A nanobody on a bacterial copper chaperone: side-chain changes at the interface

The surface this nanobody covers is a greasy patch with charged residues at its edges, formed by parts of two helices and the loops beside them. The target is a copper chaperone from Bacteroidota, and the chain shown may be one domain of it. Every structure and outcome below is computed: the changes in binding are predictions, not measurements, and whether any of these designs really binds is unknown.

Target sequence: MTHTNVLVFKTSVASQHAVKELAPVLNRAAGSGNWNFALDDCDRILRIKSTEVPAELAIFILNESGFDCIELED
Starting nanobody: QVQLQESGGGLVQAGGSLRVSCAASGRTSDIIIVAWFRQAPGKEREFLAAMANNGGTAYGDSVRGRFTISRDYAKNSVDLQLDGLRPEDTAVYYCAALVANEPGRPSPPTFYWGQGTQVTVSS

Predicted complex (target, then binder):
């Protein structure tokens, strides 16, 4: 079992085009295969599976790209 | 590859100030984000601040306007100004760099870490 924490965010990312634009920086920050978007969710969910990325940094990355991002804790 | 060296730590009385600096060497053009963290004994590593190449900044909630991240172009460093220091700010302060453009590395994200600089705040 992986012991990596999973961070979950509500975002304003609404298209596959936006996901493609974010992919390079998310791949570097979290690693390829360690993040995904559920765009069919009404909250446009981002999940990050990494212990090295603090939630604040993930929020910073999305905000710098022009997207809202709020951590969901429960 | 990138090497990071922190400096500027020390002993200071409560209410005082320190500036800690993060000097980078090596392939510094590949750095996309520099961040500061701290870790006190027995505690989890805590995010303090980050700066992107475009000058954008972010701060952790615990430092709410007391710490300021900036770039010192004369020293080619990313600094963290620590103001209004309290005994609970005592920790080892680390800088970290997120590096872009490693095309032969599909592996997990790589932060390059400095060795840390001790900040001790006395009452």
């Amino acid at each position: 079992m992986t012991h990596t924490n999973v961070l979950v965010f509500k975002t304003s990312v609404a298209s596959q085009h936006a996901v493609k634009e974010l992919a390079p920086v998310l791949n570097r920050a979290a690693g390829s295969g360690n993040w995904n978007f559920a765009l069919d969710d009404c909250d446009r969910i981002l999940r990050i599976k990494s212990t090295e990325v603090p939630a604040e940094l993930a929020i910073f990355i999305l905000n710098e790209s022009g997207f809202d991002c709020i951590e969901l804790e429960d | 590859q990138v090497q990071l060296q922190e400096s500027g730590g020390g002993l200071v009385q409560a209410g005082g100030s320190l500036r800690v600096s993060c000097a980078a060497s090596g392939r510094t053009s590949d750095i996309i984000i520099v961040a500061w963290f701290r870790q006190a004994p027995g505690k989890e590593r805590e995010f303090l601040a980050a700066m992107a190449n475009n000058g954008g900044t972010a701060y952790g909630d615990s430092v709410r306007g007391r710490f300021t991240i900036s770039r010192d172009y004369a020293k080619n460093s990313v600094d963290l100004q620590l103001d209004g220091l309290r005994p609970e700010d005592t920790a080892v302060y680390y800088c970290a760099a997120l590096v872009a453009n490693e095309p032969g590395r599909p592996s997990p994200p790589t932060f390059y870490w400095g060795q840390g600089t001790q900040v001790t705040v006395s009452s």

Residues are numbered sequentially along each chain, not by an antibody scheme. In the starting model, the nanobody's CDR1 and CDR2 face the target's second helix. Ile33, Ala50, Ala52 and Ala58 of the nanobody rest against the target's Phe60, while Asn54 hydrogen-bonds to the target's Glu64. CDR3 lies over the other helix, where Leu98 covers the target's Arg28 and Ala29, Val99 makes a backbone hydrogen bond to Arg28, and Glu102 forms a salt bridge with that same arginine. The nanobody's Phe111 sits on the target's Leu57, and its framework residues Phe37 and Phe47 sit on the target's Pro54. Ile32 in CDR1 touches the target's Val25.

Each trial below changes two or three nanobody residues in the best design so far.

1. The first trial puts leucine in place of Ile33 in CDR1 and aspartate in place of Asn54 in CDR2. The predicted effect is negative, so the starting design remains the best so far. Ile33 packs against the target's Phe60 and Asn54 hydrogen-bonds to the target's Glu64, but the changed complex is not modelled with confidence, so its new contacts cannot be read. Aspartate probably suits this spot poorly, since it brings a negative charge towards Glu64, which is also negative. The share owed to leucine is unknown.

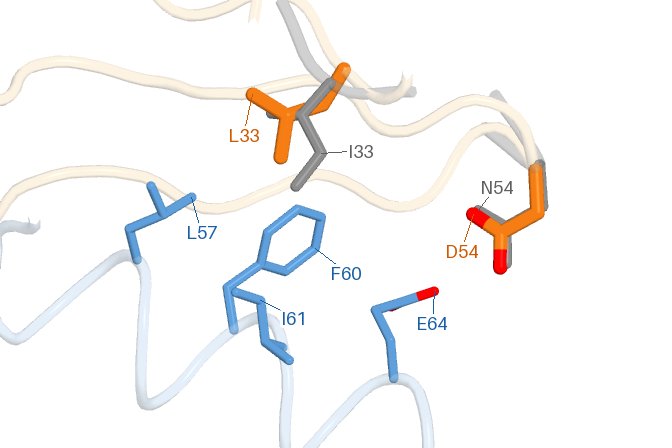
Leucine in place of Ile33 and aspartate in place of Asn54 (old side chains gray, new ones orange), laid onto the earlier pose, with the target's Leu57, Phe60, Ile61 and Glu64 in blue. Throughout, dashed lines are the polar contacts of just the one model drawn; the text counts only contacts that most of the models share.

2. Here proline replaces Val99 and serine replaces Ala100, neighbours in CDR3. Predicted binding is about the same, and the best design so far does not change. Val99 reaches the target's Arg28 through its backbone, and Pro99 still does. Residue 100 makes only a slight contact with Arg28, as alanine or as serine. The likely reason for the flat result is that neither change disturbs what these positions already do.

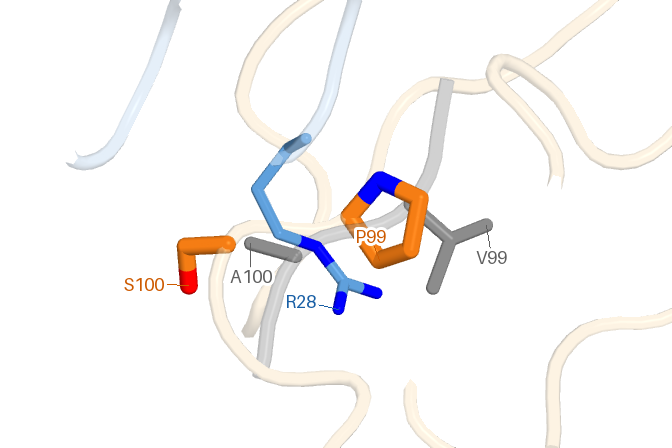
Proline in place of Val99 and serine in place of Ala100, with the target's Arg28.

3. This trial makes three changes: glutamine in place of Gly56 in CDR2, and valine in place of Ser107 and leucine in place of Pro109 in CDR3. Together they are predicted to impair binding, and the best design so far stands. Before the changes, Gly56 lies lightly against the target's Phe60 and Glu64, Pro109 just meets the target's Arg28, and Ser107 has no lasting contact. The new complex has no trustworthy model, and such light contacts do not explain the loss or show which change causes it.

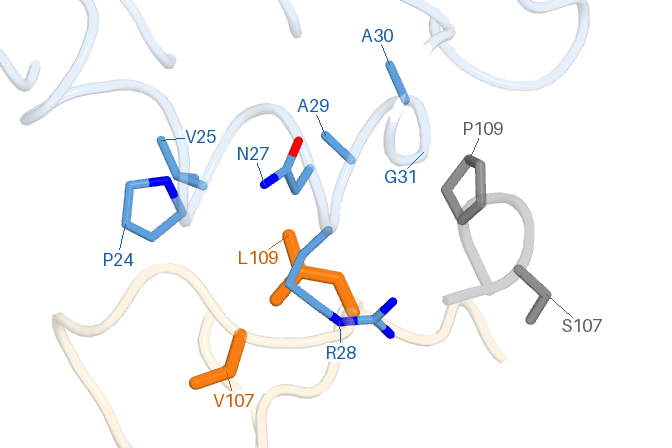
Leucine in place of Pro109 and valine in place of Ser107, laid onto the earlier pose, with the target's Pro24, Val25, Asn27, Arg28, Ala29, Ala30 and Gly31.

4. Glutamine takes the place of Ser107, and tyrosine the place of Phe111, near the end of CDR3. The predicted change is negligible, so neither is kept. Residue 107 has no steady partner on the target before or after. Phe111 packs on the target's Leu57; Tyr111 does the same and also reaches Ala29. Keeping an aromatic ring over this greasy spot is probably what preserves binding.

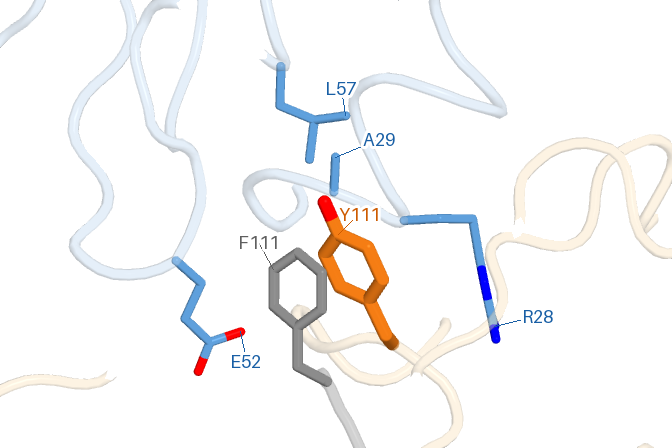
Tyrosine in place of Phe111, with the target's Arg28, Ala29, Glu52 and Leu57.

5. Positions 99 and 100 change again, now with serine in place of Val99 and leucine in place of Ala100. The result is a predicted gain, and this becomes the best design so far. Ser99 keeps the backbone hydrogen bond to the target's Arg28. Residue 100 changes its role: alanine only brushes Arg28, whereas leucine packs on the target's Pro24 and Val25. The larger nonpolar side chain likely helps by covering more of this greasy surface, although the two changes are not tested apart.

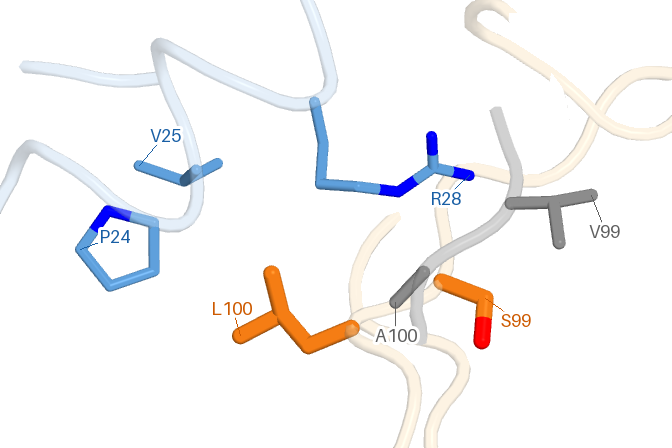
Leucine in place of Ala100 and serine in place of Val99, with the target's Pro24, Val25 and Arg28.

6. Aspartate now replaces Asn101, and proline replaces Ser107, both in CDR3. Binding is predicted to improve, and both changes enter the best design so far. Asn101 has no steady contact with the target, while Asp101 forms a salt bridge with the target's Arg28. Residue 107 stays without a lasting contact. The pairing of opposite charges is a plausible source of the gain, but a contribution from proline cannot be excluded.

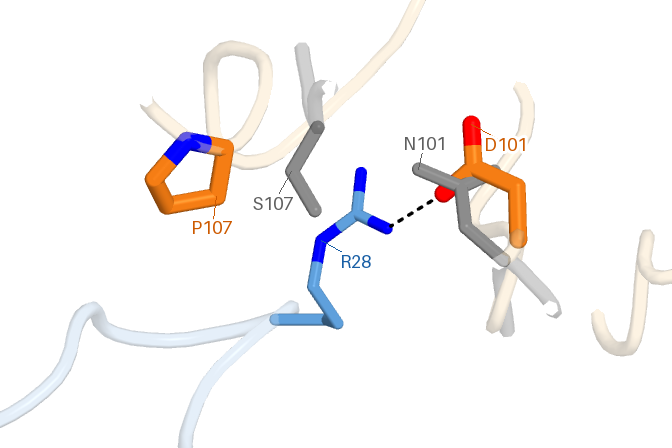
Aspartate in place of Asn101 and proline in place of Ser107, with the target's Arg28.

7. In this trial tyrosine stands in place of Thr57 in CDR2, and glutamate in place of Thr110 in CDR3. There is no real predicted change, and the best design so far stays as it is. Thr57 lies lightly against the target's Phe60; Tyr57 adds only a slight contact with Glu64. Thr110 hydrogen-bonds to the target's Glu52, a link that Glu110 gives up for a backbone-to-backbone hydrogen bond with Arg28. One hydrogen bond seems to make up for the other.

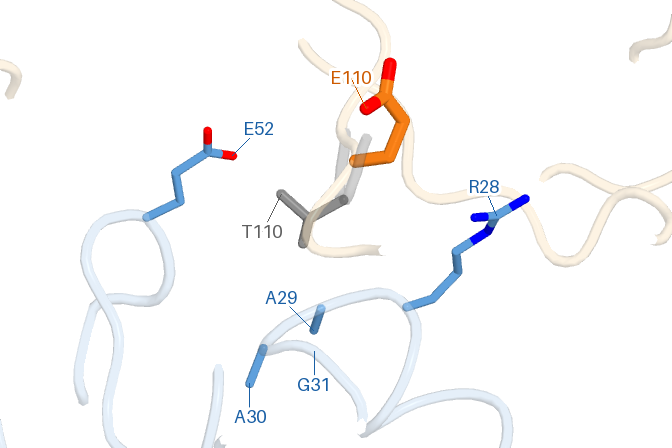
Glutamate in place of Thr110, with the target's Arg28, Ala29, Ala30, Gly31 and Glu52.

8. Three changes come together: valine in place of Ile32 in CDR1, serine in place of Thr57 in CDR2, and glycine in place of Leu98 in CDR3. A large predicted loss follows, and none is kept. Ile32 packs on the target's Val25, Thr57 lightly meets Phe60, and Leu98 covers Arg28 and Ala29. No reliable model of the new complex emerges. Glycine has no side chain with which to cover Arg28 and Ala29, which may account for much of the damage, though the trial does not isolate it.

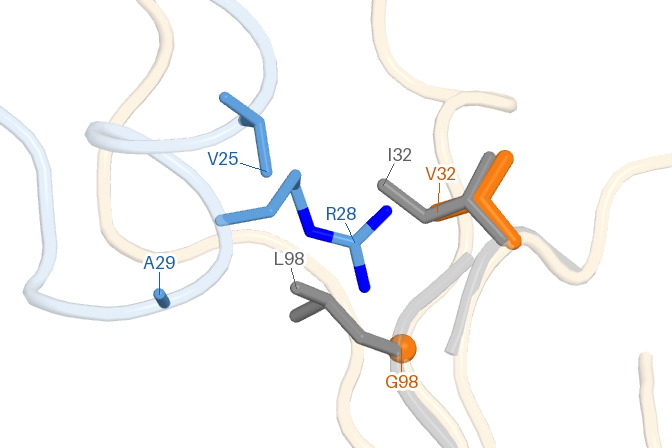
Glycine in place of Leu98 and valine in place of Ile32, laid onto the earlier pose, with the target's Val25, Arg28 and Ala29.

9. Proline replaces Ala58 in CDR2, and glutamate replaces Asp101 in CDR3. The pair is predicted to impair binding, so the best design so far keeps Ala58 and Asp101. Pro58 still packs on the target's Phe60, but Glu101 loses the salt bridge with Arg28. Elsewhere, Ala50 comes away from Phe60, Ala52 from Glu64, and Leu100 from Pro24. Glutamate carries the same charge as aspartate on a longer side chain, so length may matter here as well as charge.

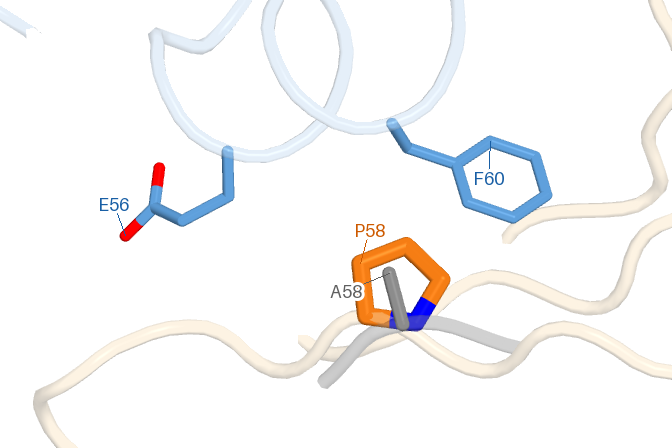
Proline in place of Ala58, with the target's Glu56 and Phe60.

10. Serine goes in place of Asn54 in CDR2, and arginine in place of Pro108 in CDR3. The predicted effect is positive, and the design with both becomes the best so far. Ser54 keeps the hydrogen bond to the target's Glu64. Pro108 lightly touches Arg28, while Arg108 just reaches Asn27 and Gly31. Around them, Glu102 gains a backbone hydrogen bond to Arg28 and Pro106 packs on Asn27 and Arg28, but Asp101 loses its salt bridge with Arg28 and Thr110 its hydrogen bond to Glu52. With contacts both won and lost, the model does not clearly explain the gain.

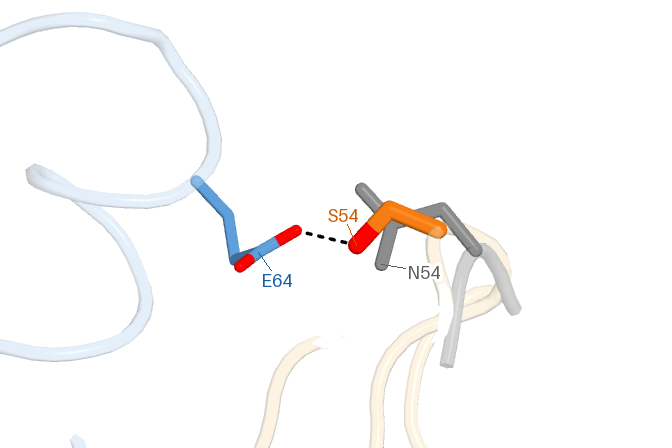
Serine in place of Asn54, with the target's Glu64.

11. Alanine replaces Leu98, and serine replaces Arg108, both in CDR3. Predicted binding drops sharply, and the best design so far is unchanged. Leu98 packs on the target's Arg28 and Ala29, while Arg108 makes only light contact with Asn27 and Gly31. The changed complex cannot be modelled with confidence. Alanine is nonpolar like leucine but much smaller, so lost coverage at position 98 is a reasonable suspect, with the effect of Ser108 left open.

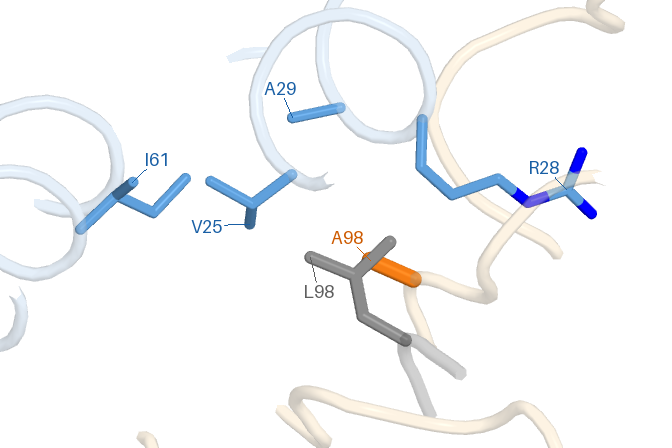
Alanine in place of Leu98, with the target's Val25, Arg28, Ala29 and Ile61.

12. Threonine is tried in place of Leu100, and glutamate in place of Arg108. This brings a large predicted loss, and neither change is adopted. Leu100 packs on the target's Pro24; Thr100 packs on Arg28 instead. Glu108 keeps only a faint contact with Gly31. The backbone hydrogen bonds from Ser99 to Arg28 and from Pro107 to the target's Asn34 also disappear. Threonine is smaller and more polar than leucine, which probably makes it a weaker cover for Pro24, but the reversed charge at 108 may contribute too.

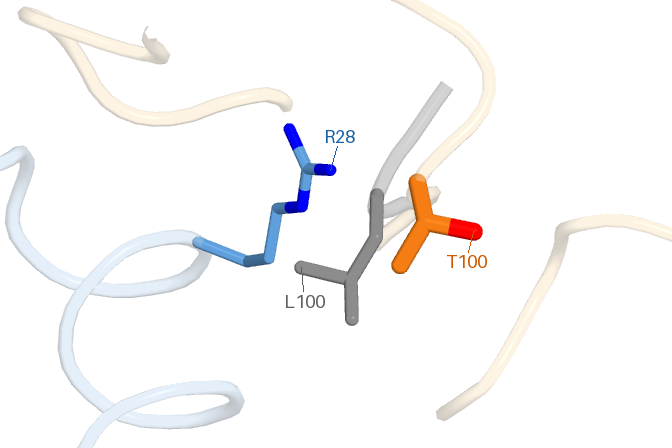
Threonine in place of Leu100, with the old binder laid onto the new pose and the target's Arg28 shown.

13. Valine replaces Ile32 in CDR1, glycine replaces Ala58 in CDR2, and leucine replaces Pro106 in CDR3. Together they give a predicted gain and form the best design so far. Oddly, contacts weaken at all three positions. Val32 only grazes the target's Val25, and Gly58 only grazes Phe60. Leu106 gives up Pro106's packing on Asn27 and Arg28 but retains a backbone-to-backbone hydrogen bond with Ser32. The gains lie elsewhere: Phe47 now packs on the target's Leu57, and Leu100 both packs on Arg28 and hydrogen-bonds to it through its backbone. These new contacts may outweigh the losses, but no single change can take the credit.

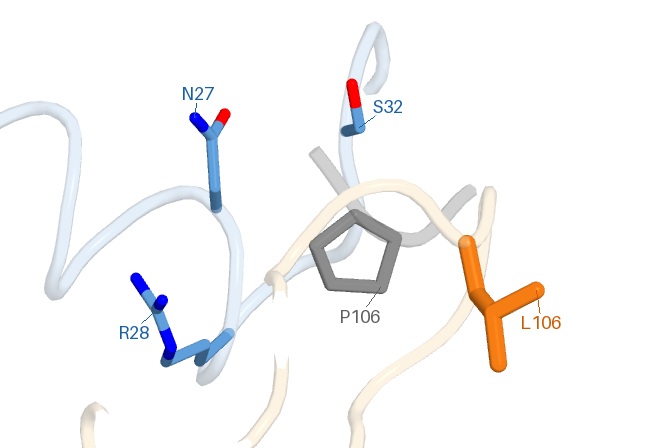
Leucine in place of Pro106, with the target's Asn27, Arg28 and Ser32.

14. Proline takes the place of Val32, threonine the place of Ala50, and tyrosine the place of Leu106. Binding is predicted to suffer badly, and the best design so far remains. Pro32 has no steady contact with the target. Thr50 still packs on Phe60 and adds Leu57, while Tyr106 trades its backbone link with Ser32 for a slight touch on Arg28. Phe47 also leaves Leu57, and Glu102 and Pro103 lose backbone hydrogen bonds to Arg28. The loss of several CDR3 hydrogen bonds fits the result, though which change sets it off is unclear.

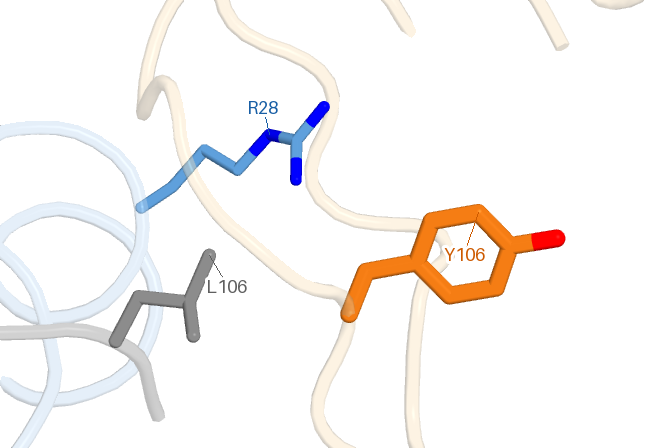
Tyrosine in place of Leu106, with the old binder laid onto the new pose and the target's Arg28 shown.

15. Alanine again replaces Leu98, this time with isoleucine in place of Thr110. The predicted effect is strongly negative, and both original residues stay. Leu98 packs on the target's Arg28 and Ala29, and Thr110 shares a backbone-to-backbone hydrogen bond with Arg28. No dependable model shows what replaces these contacts. As before, alanine is probably too small to cover what leucine covers, but Ile110 could also do harm.

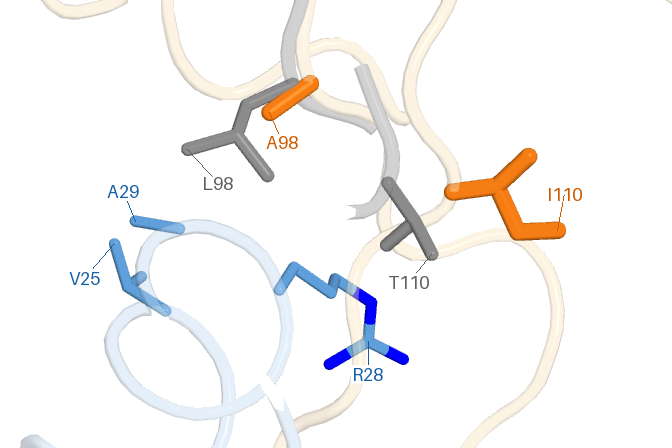
Alanine in place of Leu98 and isoleucine in place of Thr110, laid onto the earlier pose, with the target's Val25, Arg28 and Ala29.

16. Glutamate replaces Leu100, and histidine replaces Pro109. A severe predicted loss results, leaving the best design so far as it was. Leu100 packs on the target's Pro24 and Arg28 and makes a backbone hydrogen bond to Arg28; Glu100 barely meets Arg28. His109 hydrogen-bonds to Glu52 and packs on it, but no longer covers Ala29 and Ala30 as Pro109 does. Thr110 gains contacts with Arg28 and Ala29, while Glu102, Pro103 and Leu106 lose their backbone hydrogen bonds to the target. A charged side chain is likely a poor match for nonpolar Pro24, even with Arg28 nearby.

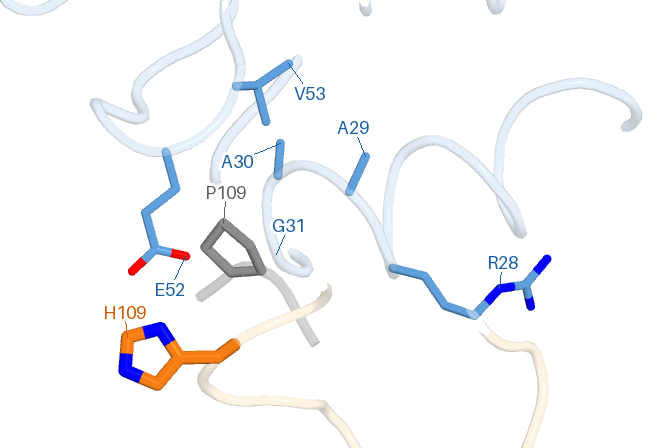
Histidine in place of Pro109, with the target's Arg28, Ala29, Ala30, Gly31, Glu52 and Val53.

17. Methionine stands in place of Ile33 in CDR1, and tyrosine in place of Leu100 in CDR3. The pair brings a large predicted loss and is not kept. Ile33 packs on the target's Phe60, and Leu100 holds Pro24 and Arg28 as described above. The new complex lacks a reliable model, so the fate of either contact is unknown. Tyrosine is bulkier and more polar than leucine and may fit less well, but the loss cannot be divided between the two changes.

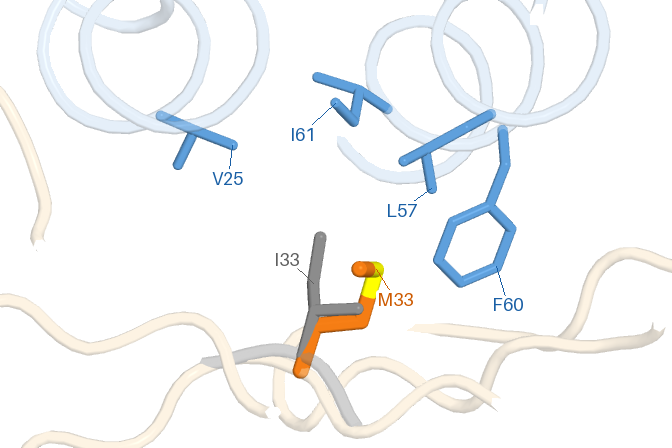
Methionine in place of Ile33, laid onto the earlier pose, with the target's Val25, Leu57, Phe60 and Ile61.

The best design overall is the one formed in trial 13, and it is predicted to bind far better than the starting nanobody. It carries nine changes: Val32, Ser54, Gly58, Ser99, Leu100, Asp101, Leu106, Pro107 and Arg108.

Final nanobody: QVQLQESGGGLVQAGGSLRVSCAASGRTSDIVIVAWFRQAPGKEREFLAAMANSGGTGYGDSVRGRFTISRDYAKNSVDLQLDGLRPEDTAVYYCAALSLDEPGRLPRPTFYWGQGTQVTVSS

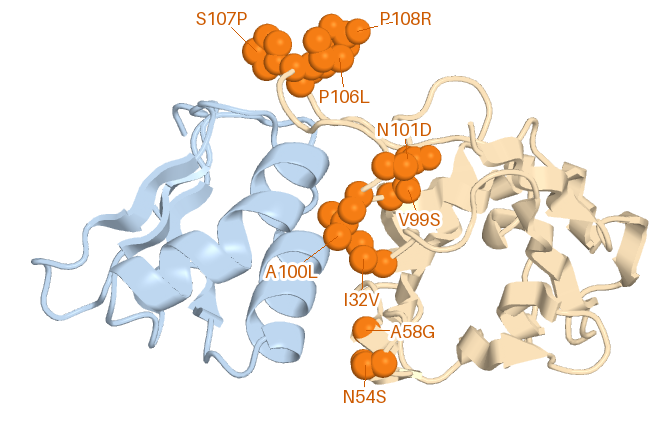
The whole final complex, with the target in pale blue, the nanobody in pale orange, and the side chains that differ from the start as orange spheres.

What this target wants from a binder, as far as the predictions show, is a well-filled greasy contact framed by hydrogen bonds. CDR3 carries much of it. The predictions favor leucine at position 98, over the target's Arg28 and Ala29; glycine and alanine there appear only in trials with large losses. They also favor leucine at 100, against Pro24 and Arg28, where threonine, glutamate and tyrosine all feature in large losses. Other changes accompany every one of these, so the pattern is suggestive rather than proven.

Position 99 works through its backbone and accepts valine, proline or serine. Position 111 wants an aromatic ring on the target's Leu57, and phenylalanine and tyrosine serve about equally. Proline at 109 covers Ala29 and Ala30 in the final model, and both replacements tried there belong to losing sets. Aspartate at 101 arrives with a gain, but its salt bridge is absent from the final model, so its lasting value is uncertain. The same caution applies to arginine at 108, which makes only light contacts.

Facing the target's Phe60, the predictions favor isoleucine at 33 and small residues at 50, 52 and 58, though position 52 is never varied. Near Glu64, a small polar residue at 54, asparagine or serine, keeps a hydrogen bond. Aspartate there is best avoided, given the like charge. The framework's Phe37 and Phe47, also never varied, rest on the target's Pro54 and look worth keeping.

Above all, the predictions advise against trimming or adding polarity to the leucines that cover the first helix, and against changes that cost CDR3 its backbone hydrogen bonds to Arg28.